The starting design is an 89-residue minibinder that rests its first and third helices against a DUF4357 domain-containing protein from Ligilactobacillus ruminis. All structures and outcomes here are model-based predictions, untested by experiment.

Target sequence: MDDGPEKCRAGLFHLSGRGIEATGYEAADGSFVVCRESGFSMIEVASCPKKKLRAKLIAEGKVKNGVFTEDVSFTSKSGAAGCVLGASVDGVKAWK

Starting binder: SFARRRIRLKGLSRATMRRFMRELADNRSLYPDAVAQFPSDDEYLRAAHQLDDEIEDAYEQNPNADEGGEVEVPEPFAVAFEIFRRRLQ

Modelled complex:
Amino acid sequence: MDDGPEKCRAGLFHLSGRGIEATGYEAADGSFVVCRESGFSMIEVASCPKKKLRAKLIAEGKVKNGVFTEDVSFTSKSGAAGCVLGASVDGVKAWK
Amino acid sequence: SFARRRIRLKGLSRATMRRFMRELADNRSLYPDAVAQFPSDDEYLRAAHQLDDEIEDAYEQNPNADEGGEVEVPEPFAVAFEIFRRRLQ
């Protein structure tokens, strides 16, 4: 389902790296939500800190063909960035 | 050296544990002694995210997690957890 532009409005953070473009926002409970249709790296480096979660999201169908099929909530911005990029990055600074 | 002794602790509510894990991952300056126990920021973050995944799995498998189950954490994070708990009081 294609959500309207309201999910892409004020309060959105953007991440760009490793050929991936993603958007997300801080939820009221402090978690970080990566928006559906965000890119998800299909190349995972050995130092990736989120390998188990990445595998789980793929197995659950929340990621298909390098794209999130739905909004996904993460405990932290750092965990979201590591998951999206498949790599170890300065996750807090990766979301702008 | 990189010591990974694990300490069994009484967990808090799922929401409170998620806040703790978020602080470890996104605001590690709150826990400089824990950070210092790792050889690099990458190793610290890898361990913090592994713990986050383990804690989330534990609460997903226990429908009564808000009643406080046990969690096992690497020793540096057990020290951080005690600091975190004192701030809740």

Residues belong to the binder unless marked as the target's. On helix 1, Arg22 hydrogen-bonds to the backbone of target Gly30 and Thr75. Asp26 nestles against target Ser76, Lys77 and Val92 and bonds to the backbone of target Lys77 and Ser78. Both Asp26 and the backbone of Ala25 also bond to that serine's side chain.

Helix 3 presents a row of acids: Asp52 and Asp53 form salt bridges with target Lys50, Asp57 with target Lys52, and Glu60 with target Lys56. His49 lies against target Pro49, Lys50 and Ser78, and Asp42 bonds to target Ser88. Each step makes replacements in the best design so far, the incumbent, and is compared with it.

Step 1. Carrying p.Gln50Phe/p.Glu60Trp, the binder is about unchanged in predicted binding. Phe50 settles against target Pro49, which glutamine only grazed. Trp60 trades the salt bridge with target Lys56 for packing against it and a hydrogen bond to target Glu60. Elsewhere Arg18 gains hydrogen bonds and Ala25 loses its own. Gains and losses seem to cancel, and the incumbent stays.

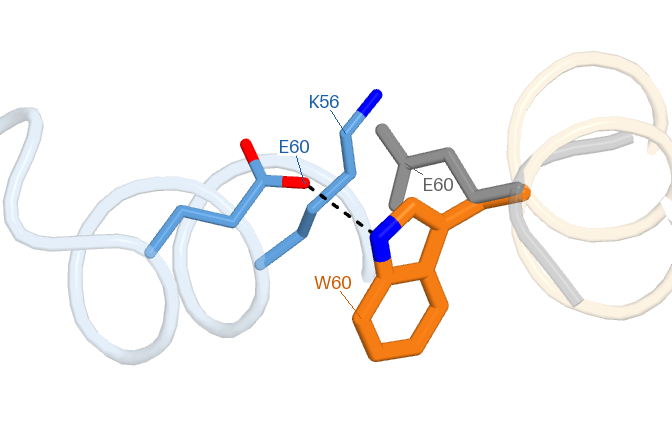
The p.Glu60Trp replacement beside target Lys56 and Glu60, with the old side chain gray, the new one orange and target residues blue. Only one of the repeated predictions is pictured each time, with dashes for its possible hydrogen bonds; a bond that most other predictions lack is treated as absent in the text.

Step 2. The p.Arg22Phe/p.Asp26Asn/p.Arg46Glu variant shows far poorer predicted binding and is dropped. It cannot be placed reliably, so we reason from the old contacts. Phenylalanine cannot donate arginine's hydrogen bonds, and asparagine lacks the charge that suits aspartate to backbone NH groups. Either loss could matter, as could the charge reversal at position 46.

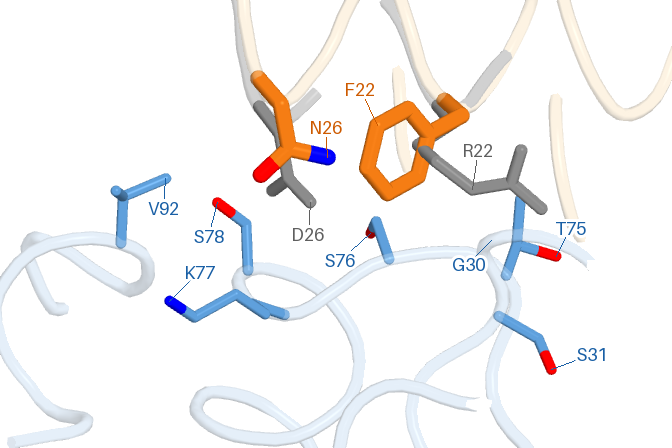
The p.Asp26Asn/p.Arg22Phe replacements overlaid on the incumbent's pose, near target Gly30, Thr75, Lys77 and Ser78.

Step 3. The p.Asp26Ser/p.Arg46Met/p.Asp53Glu variant is expected to bind much more weakly than the incumbent, which stays. No dependable complex emerges. Serine is probably too short to reproduce the Asp26 network, while a longer acid at 53 may meet target Lys50 less well.

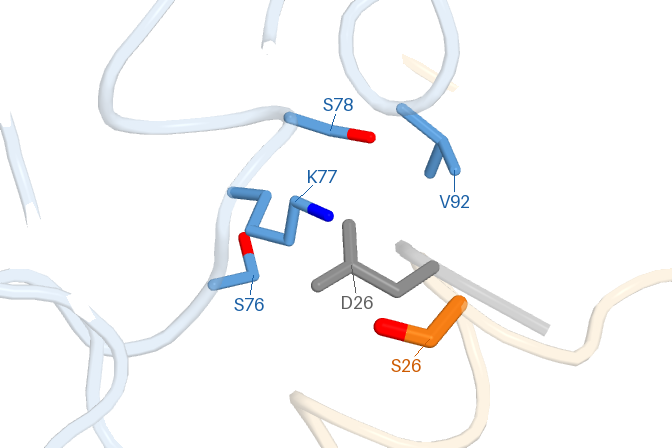
The p.Asp26Ser replacement superimposed near target Ser76, Lys77, Ser78 and Val92.

Step 4. Carrying p.Ala25Leu/p.Glu56Lys, the binder is severely impaired in modelled binding and is set aside. Its placement is uncertain. Ala25 sits close enough to bond to target Ser78 through its backbone, so leucine may not fit. Glu56 only brushes target Thr75, but lysine there adds positive charge to a helix facing lysines.

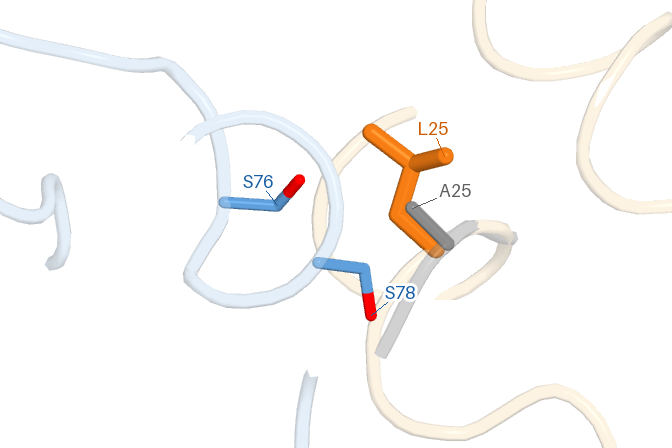
The p.Ala25Leu replacement overlaid beside target Ser76 and Ser78.

Step 5. The p.Arg22Met/p.Leu45Ile/p.Glu60Lys variant shows much poorer computed binding. It finds no convincing position and is discarded. Methionine cannot supply the hydrogen bonds of Arg22, and Lys60 would face target Lys56 with a like charge. The share of position 45, originally at the fringe of the interface, is unknown.

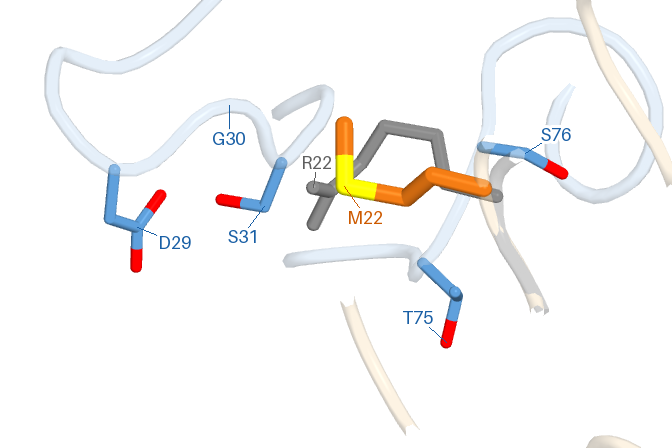
The p.Arg22Met replacement superimposed near target Gly30, Thr75 and Ser76.

Step 6. The p.Asp42Phe/p.His49Tyr variant is predicted to bind far more weakly than the incumbent and is not kept. How it would sit is unclear. Phenylalanine cannot keep the bond to target Ser88, and tyrosine may be too large for the space histidine occupies between target Pro49 and Ser78.

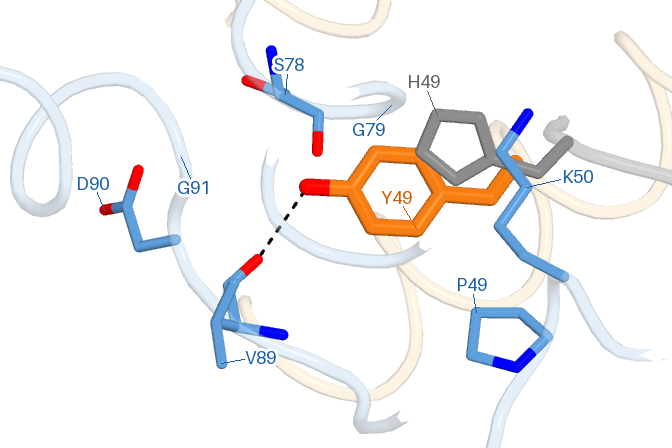
The p.His49Tyr replacement among target Pro49, Lys50, Ser78 and Gly79.

Step 7. With p.Arg18Lys/p.Asp26Gln/p.Asp42Ser, predicted binding is greatly impaired, and the incumbent stands. There is no trustworthy new structure to inspect. Glutamine is both longer than Asp26 and neutral, which plausibly disrupts the bonds to the target backbone, though the other two replacements may contribute.

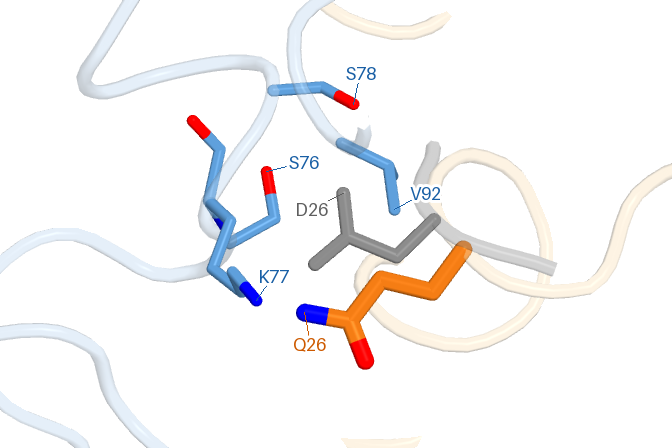
The p.Asp26Gln replacement overlaid near target Ser76, Lys77, Ser78 and Val92.

Step 8. The p.Asp42Tyr/p.Gln50Asn variant shows essentially unchanged predicted binding. Tyr42 gives up a hydrogen bond to target Ser88 and instead leans on target Ser47 and Ser88, apparently an even exchange. Asn50, like glutamine, hardly reaches target Pro49. Neither replacement is carried forward.

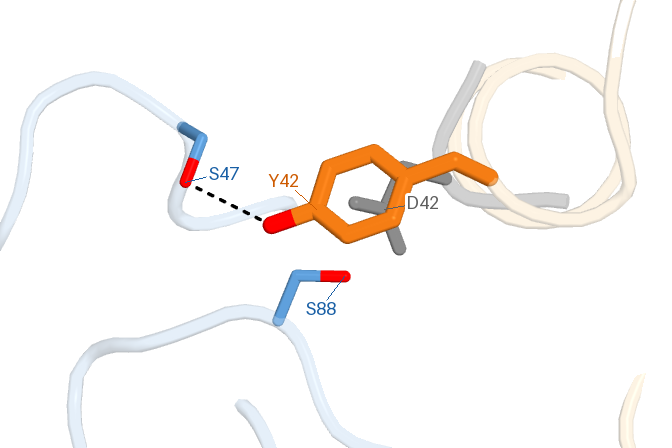
The p.Asp42Tyr replacement beside target Ser47 and Ser88.

Step 9. The p.Arg18Ile/p.Gln50Phe/p.Asp53Tyr variant is expected to bind much more weakly and is dropped. Its orientation on the target is unresolved. Phe50 was tolerated in step 1, so suspicion falls on losing the salt bridge from Asp53 to target Lys50, or on removing the peripheral Arg18.

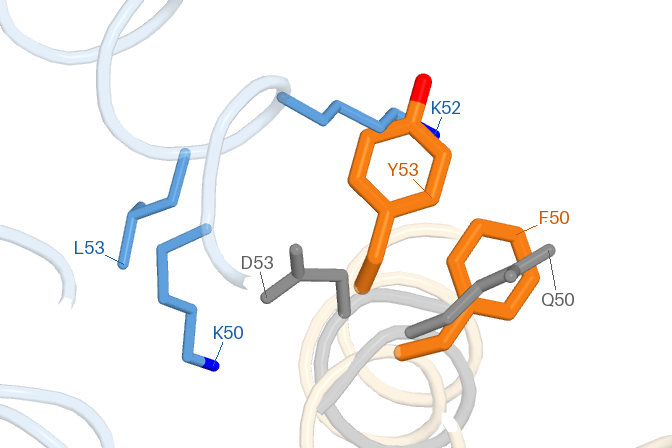
The p.Asp53Tyr/p.Gln50Phe replacements superimposed near target Lys50, Lys52 and Leu53.

Step 10. Carrying p.Asp26Gln/p.Asp57Gln, the binder is heavily impaired in computed binding. It takes up no reliable position, and the incumbent stays. Two carboxylates disappear, one bonded to the target backbone and one paired with target Lys52. Gln26 also featured in step 7, which strengthens the case against it without isolating it.

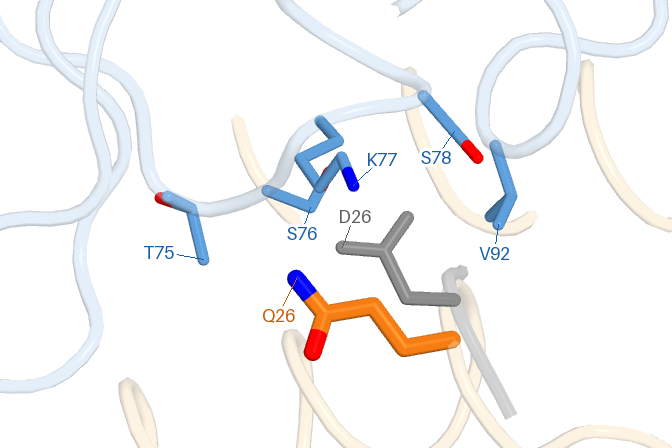
The p.Asp26Gln replacement overlaid beside target Thr75 through Ser78 and Val92.

Step 11. The p.Arg18Tyr/p.Arg46Asn variant shows far poorer modelled binding and is discarded, with no credible complex. In the incumbent, Arg18 only skims the region around target Thr75, and Arg46 skims target Ser47 and Pro49. These light contacts do not explain so large a loss.

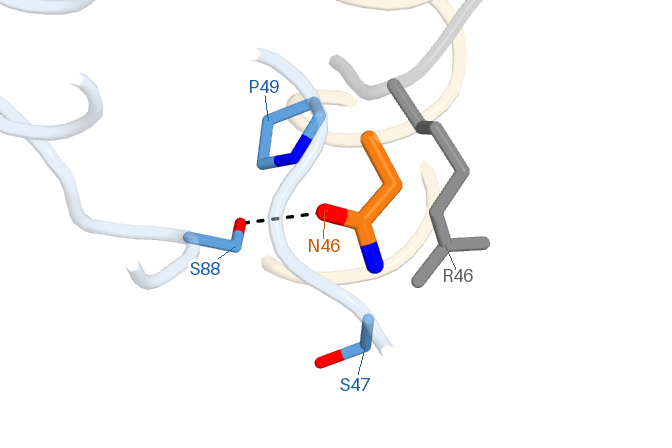
The p.Arg46Asn replacement near target Ser47, Pro49 and Ser88.

Step 12. The p.Arg46Lys/p.Asp52Glu variant is predicted to bind on par with the incumbent. Lys46 rests against target Ser88. Glu52 keeps the salt bridge to target Lys50, and its hydrogen bonding shifts from target Thr75 to target Ser76. Arg28 also pairs with target Asp90. The new contacts bring no clear advantage, and the starting design remains the incumbent.

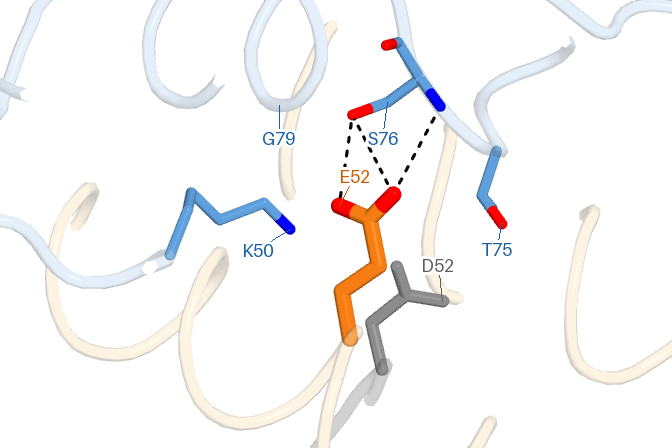
The p.Asp52Glu replacement among target Lys50, Thr75, Ser76 and Gly79.

Step 13. Carrying p.Arg22Lys/p.Asp42Tyr, the binder is greatly impaired in predicted binding and is set aside. Lys22 keeps the bond to the backbone of target Gly30 but loses the one to target Thr75. Tyr42 makes only glancing contact, and Ala25 and Asp26 each lose a bond to target Ser78. Since Tyr42 was tolerated in step 8, lysine is the likelier cause: its single amino group probably cannot bridge backbone sites as arginine's broad guanidinium does.

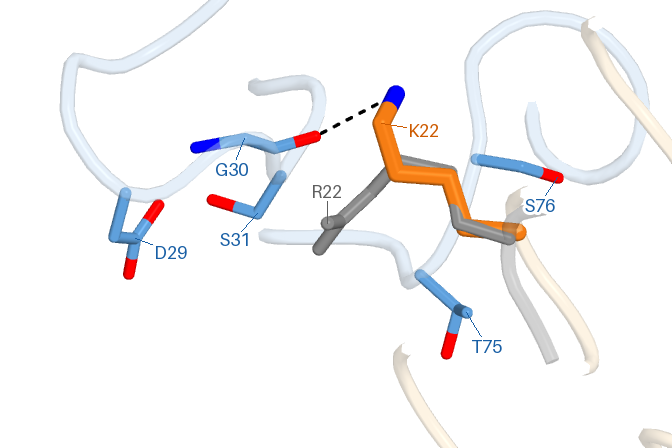
The p.Arg22Lys replacement near target Gly30, Thr75 and Ser76.

Step 14. The p.Met21Ala/p.Asp26Glu variant shows much poorer computed binding. It cannot be positioned with any assurance and is dropped. Glutamate preserves the charge at 26, which suggests that length matters there too. However, trimming Met21 may contribute, despite its faint contact with target Thr75.

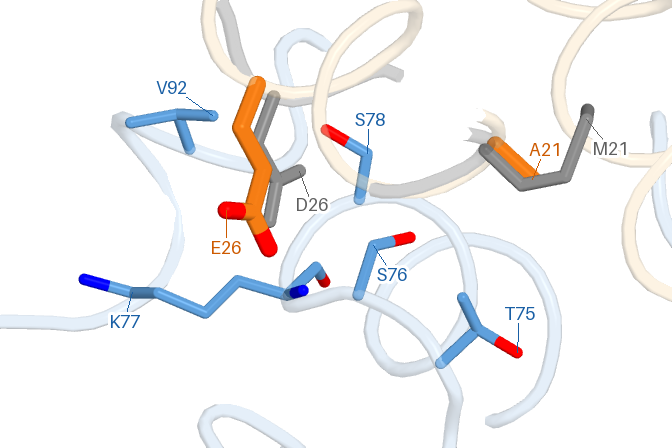
The p.Asp26Glu/p.Met21Ala replacements overlaid near target Thr75 through Ser78 and Val92.

Step 15. The p.Lys10Arg/p.Asp52Glu variant is expected to bind more strongly and becomes the incumbent. Position 10, in a loop, has no lasting target contact before or after. Glu52 again links target Lys50 and Ser76, while Arg28 and Leu45 engage target Asp90. Against this, Arg28 nears the like charge of target Lys93, and Ala25 and Asp26 each lose a bond to target Ser78. Glutamate's reach may help, but it brought no gain in step 12, so it cannot take sole credit.

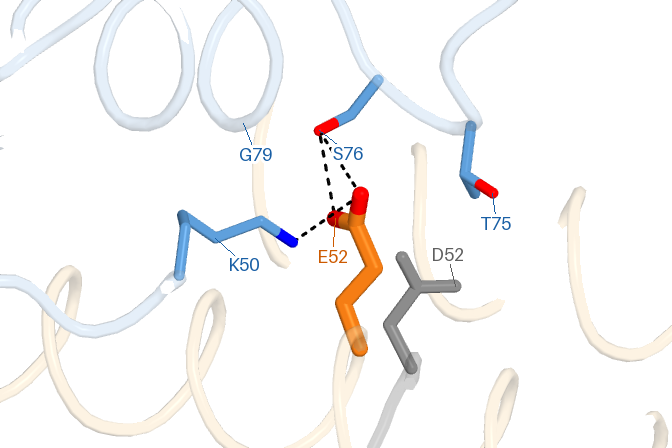
The p.Asp52Glu replacement beside target Lys50, Thr75, Ser76 and Gly79.

Step 16. With p.Arg18Met/p.Arg22Asp, modelled binding is severely impaired relative to the new incumbent, which stays. No well-defined complex results. Arg18 had been lying against target Thr75. Aspartate at 22 is short and cannot donate hydrogen bonds to backbone carbonyls, a likely problem given the other losses involving this position.

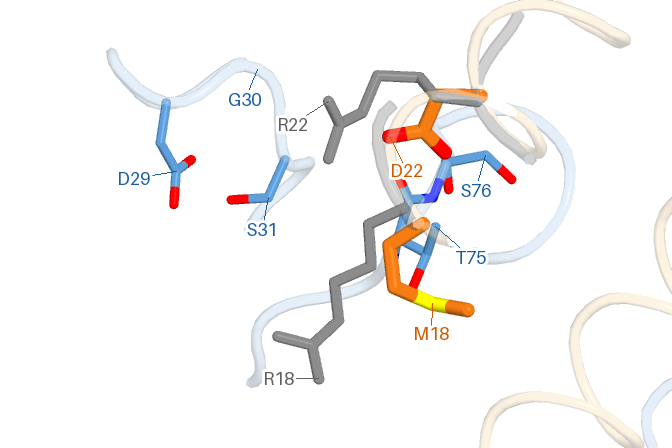
The p.Arg22Asp/p.Arg18Met replacements superimposed near target Asp29, Gly30, Thr75 and Ser76.

Step 17. The p.Thr16Gln/p.Arg19Gln/p.His49Asp variant shows better predicted binding and takes over as incumbent. Positions 16 and 19 make no persistent target contact in either form. In the previous incumbent, His49 touched target Pro49, Ser78 and Gly79 and bonded to the serine. Asp49 lies against target Pro49, Lys50 and Ser78, with a backbone hydrogen bond to the lysine. Ala25 and Asp26 regain their bonds to target Ser78. A small acid beside target Lys50 may let the helices seat better, although the two glutamines could also contribute.

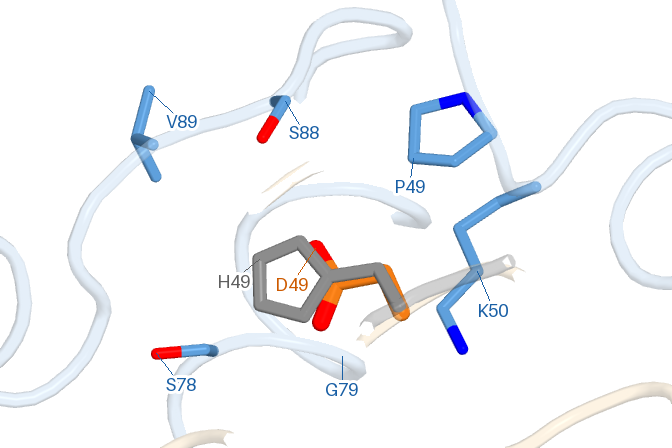
The p.His49Asp replacement among target Pro49, Lys50, Ser78 and Gly79.

The best design overall carries p.Lys10Arg/p.Thr16Gln/p.Arg19Gln/p.His49Asp/p.Asp52Glu. It is predicted to bind far better than the start, and its interface is modelled with confidence.

Final binder: SFARRRIRLRGLSRAQMRQFMRELADNRSLYPDAVAQFPSDDEYLRAADQLEDEIEDAYEQNPNADEGGEVEVPEPFAVAFEIFRRRLQ

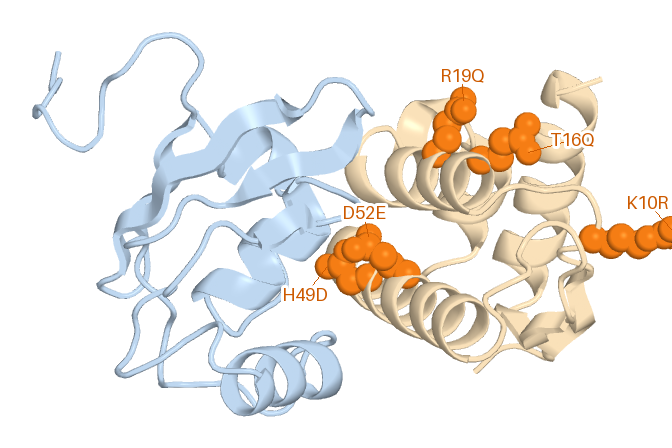
The whole final complex, with the target pale blue, the binder pale orange and side chains that differ from the start as orange spheres.

For this target, the predictions favor a polar interface anchored on helix 1. Position 22 calls for arginine, spanning the backbone of target Gly30 and Thr75, and position 26 for aspartate, fitted to target Lys77 and Ser78. Every variant altering either fares far worse, even with the charge preserved, though each also carries other replacements. Keeping Ala25 small and retaining Arg18 looks prudent.

On helix 3, the predictions favor acids facing the target's lysines: Asp49, Glu52 and Asp53 around target Lys50, Asp57 at target Lys52, and Glu60 at target Lys56. Glu56 adds a bond to target Thr75, and Arg28, from a loop, a salt bridge to target Asp90. Positions 42, 50 and 60 accept aromatic residues in some combinations, without predicted gain. The models argue against lysine at 56 or 60, bulky rings at 49 or 53 and, above all, disturbing Arg22 or Asp26.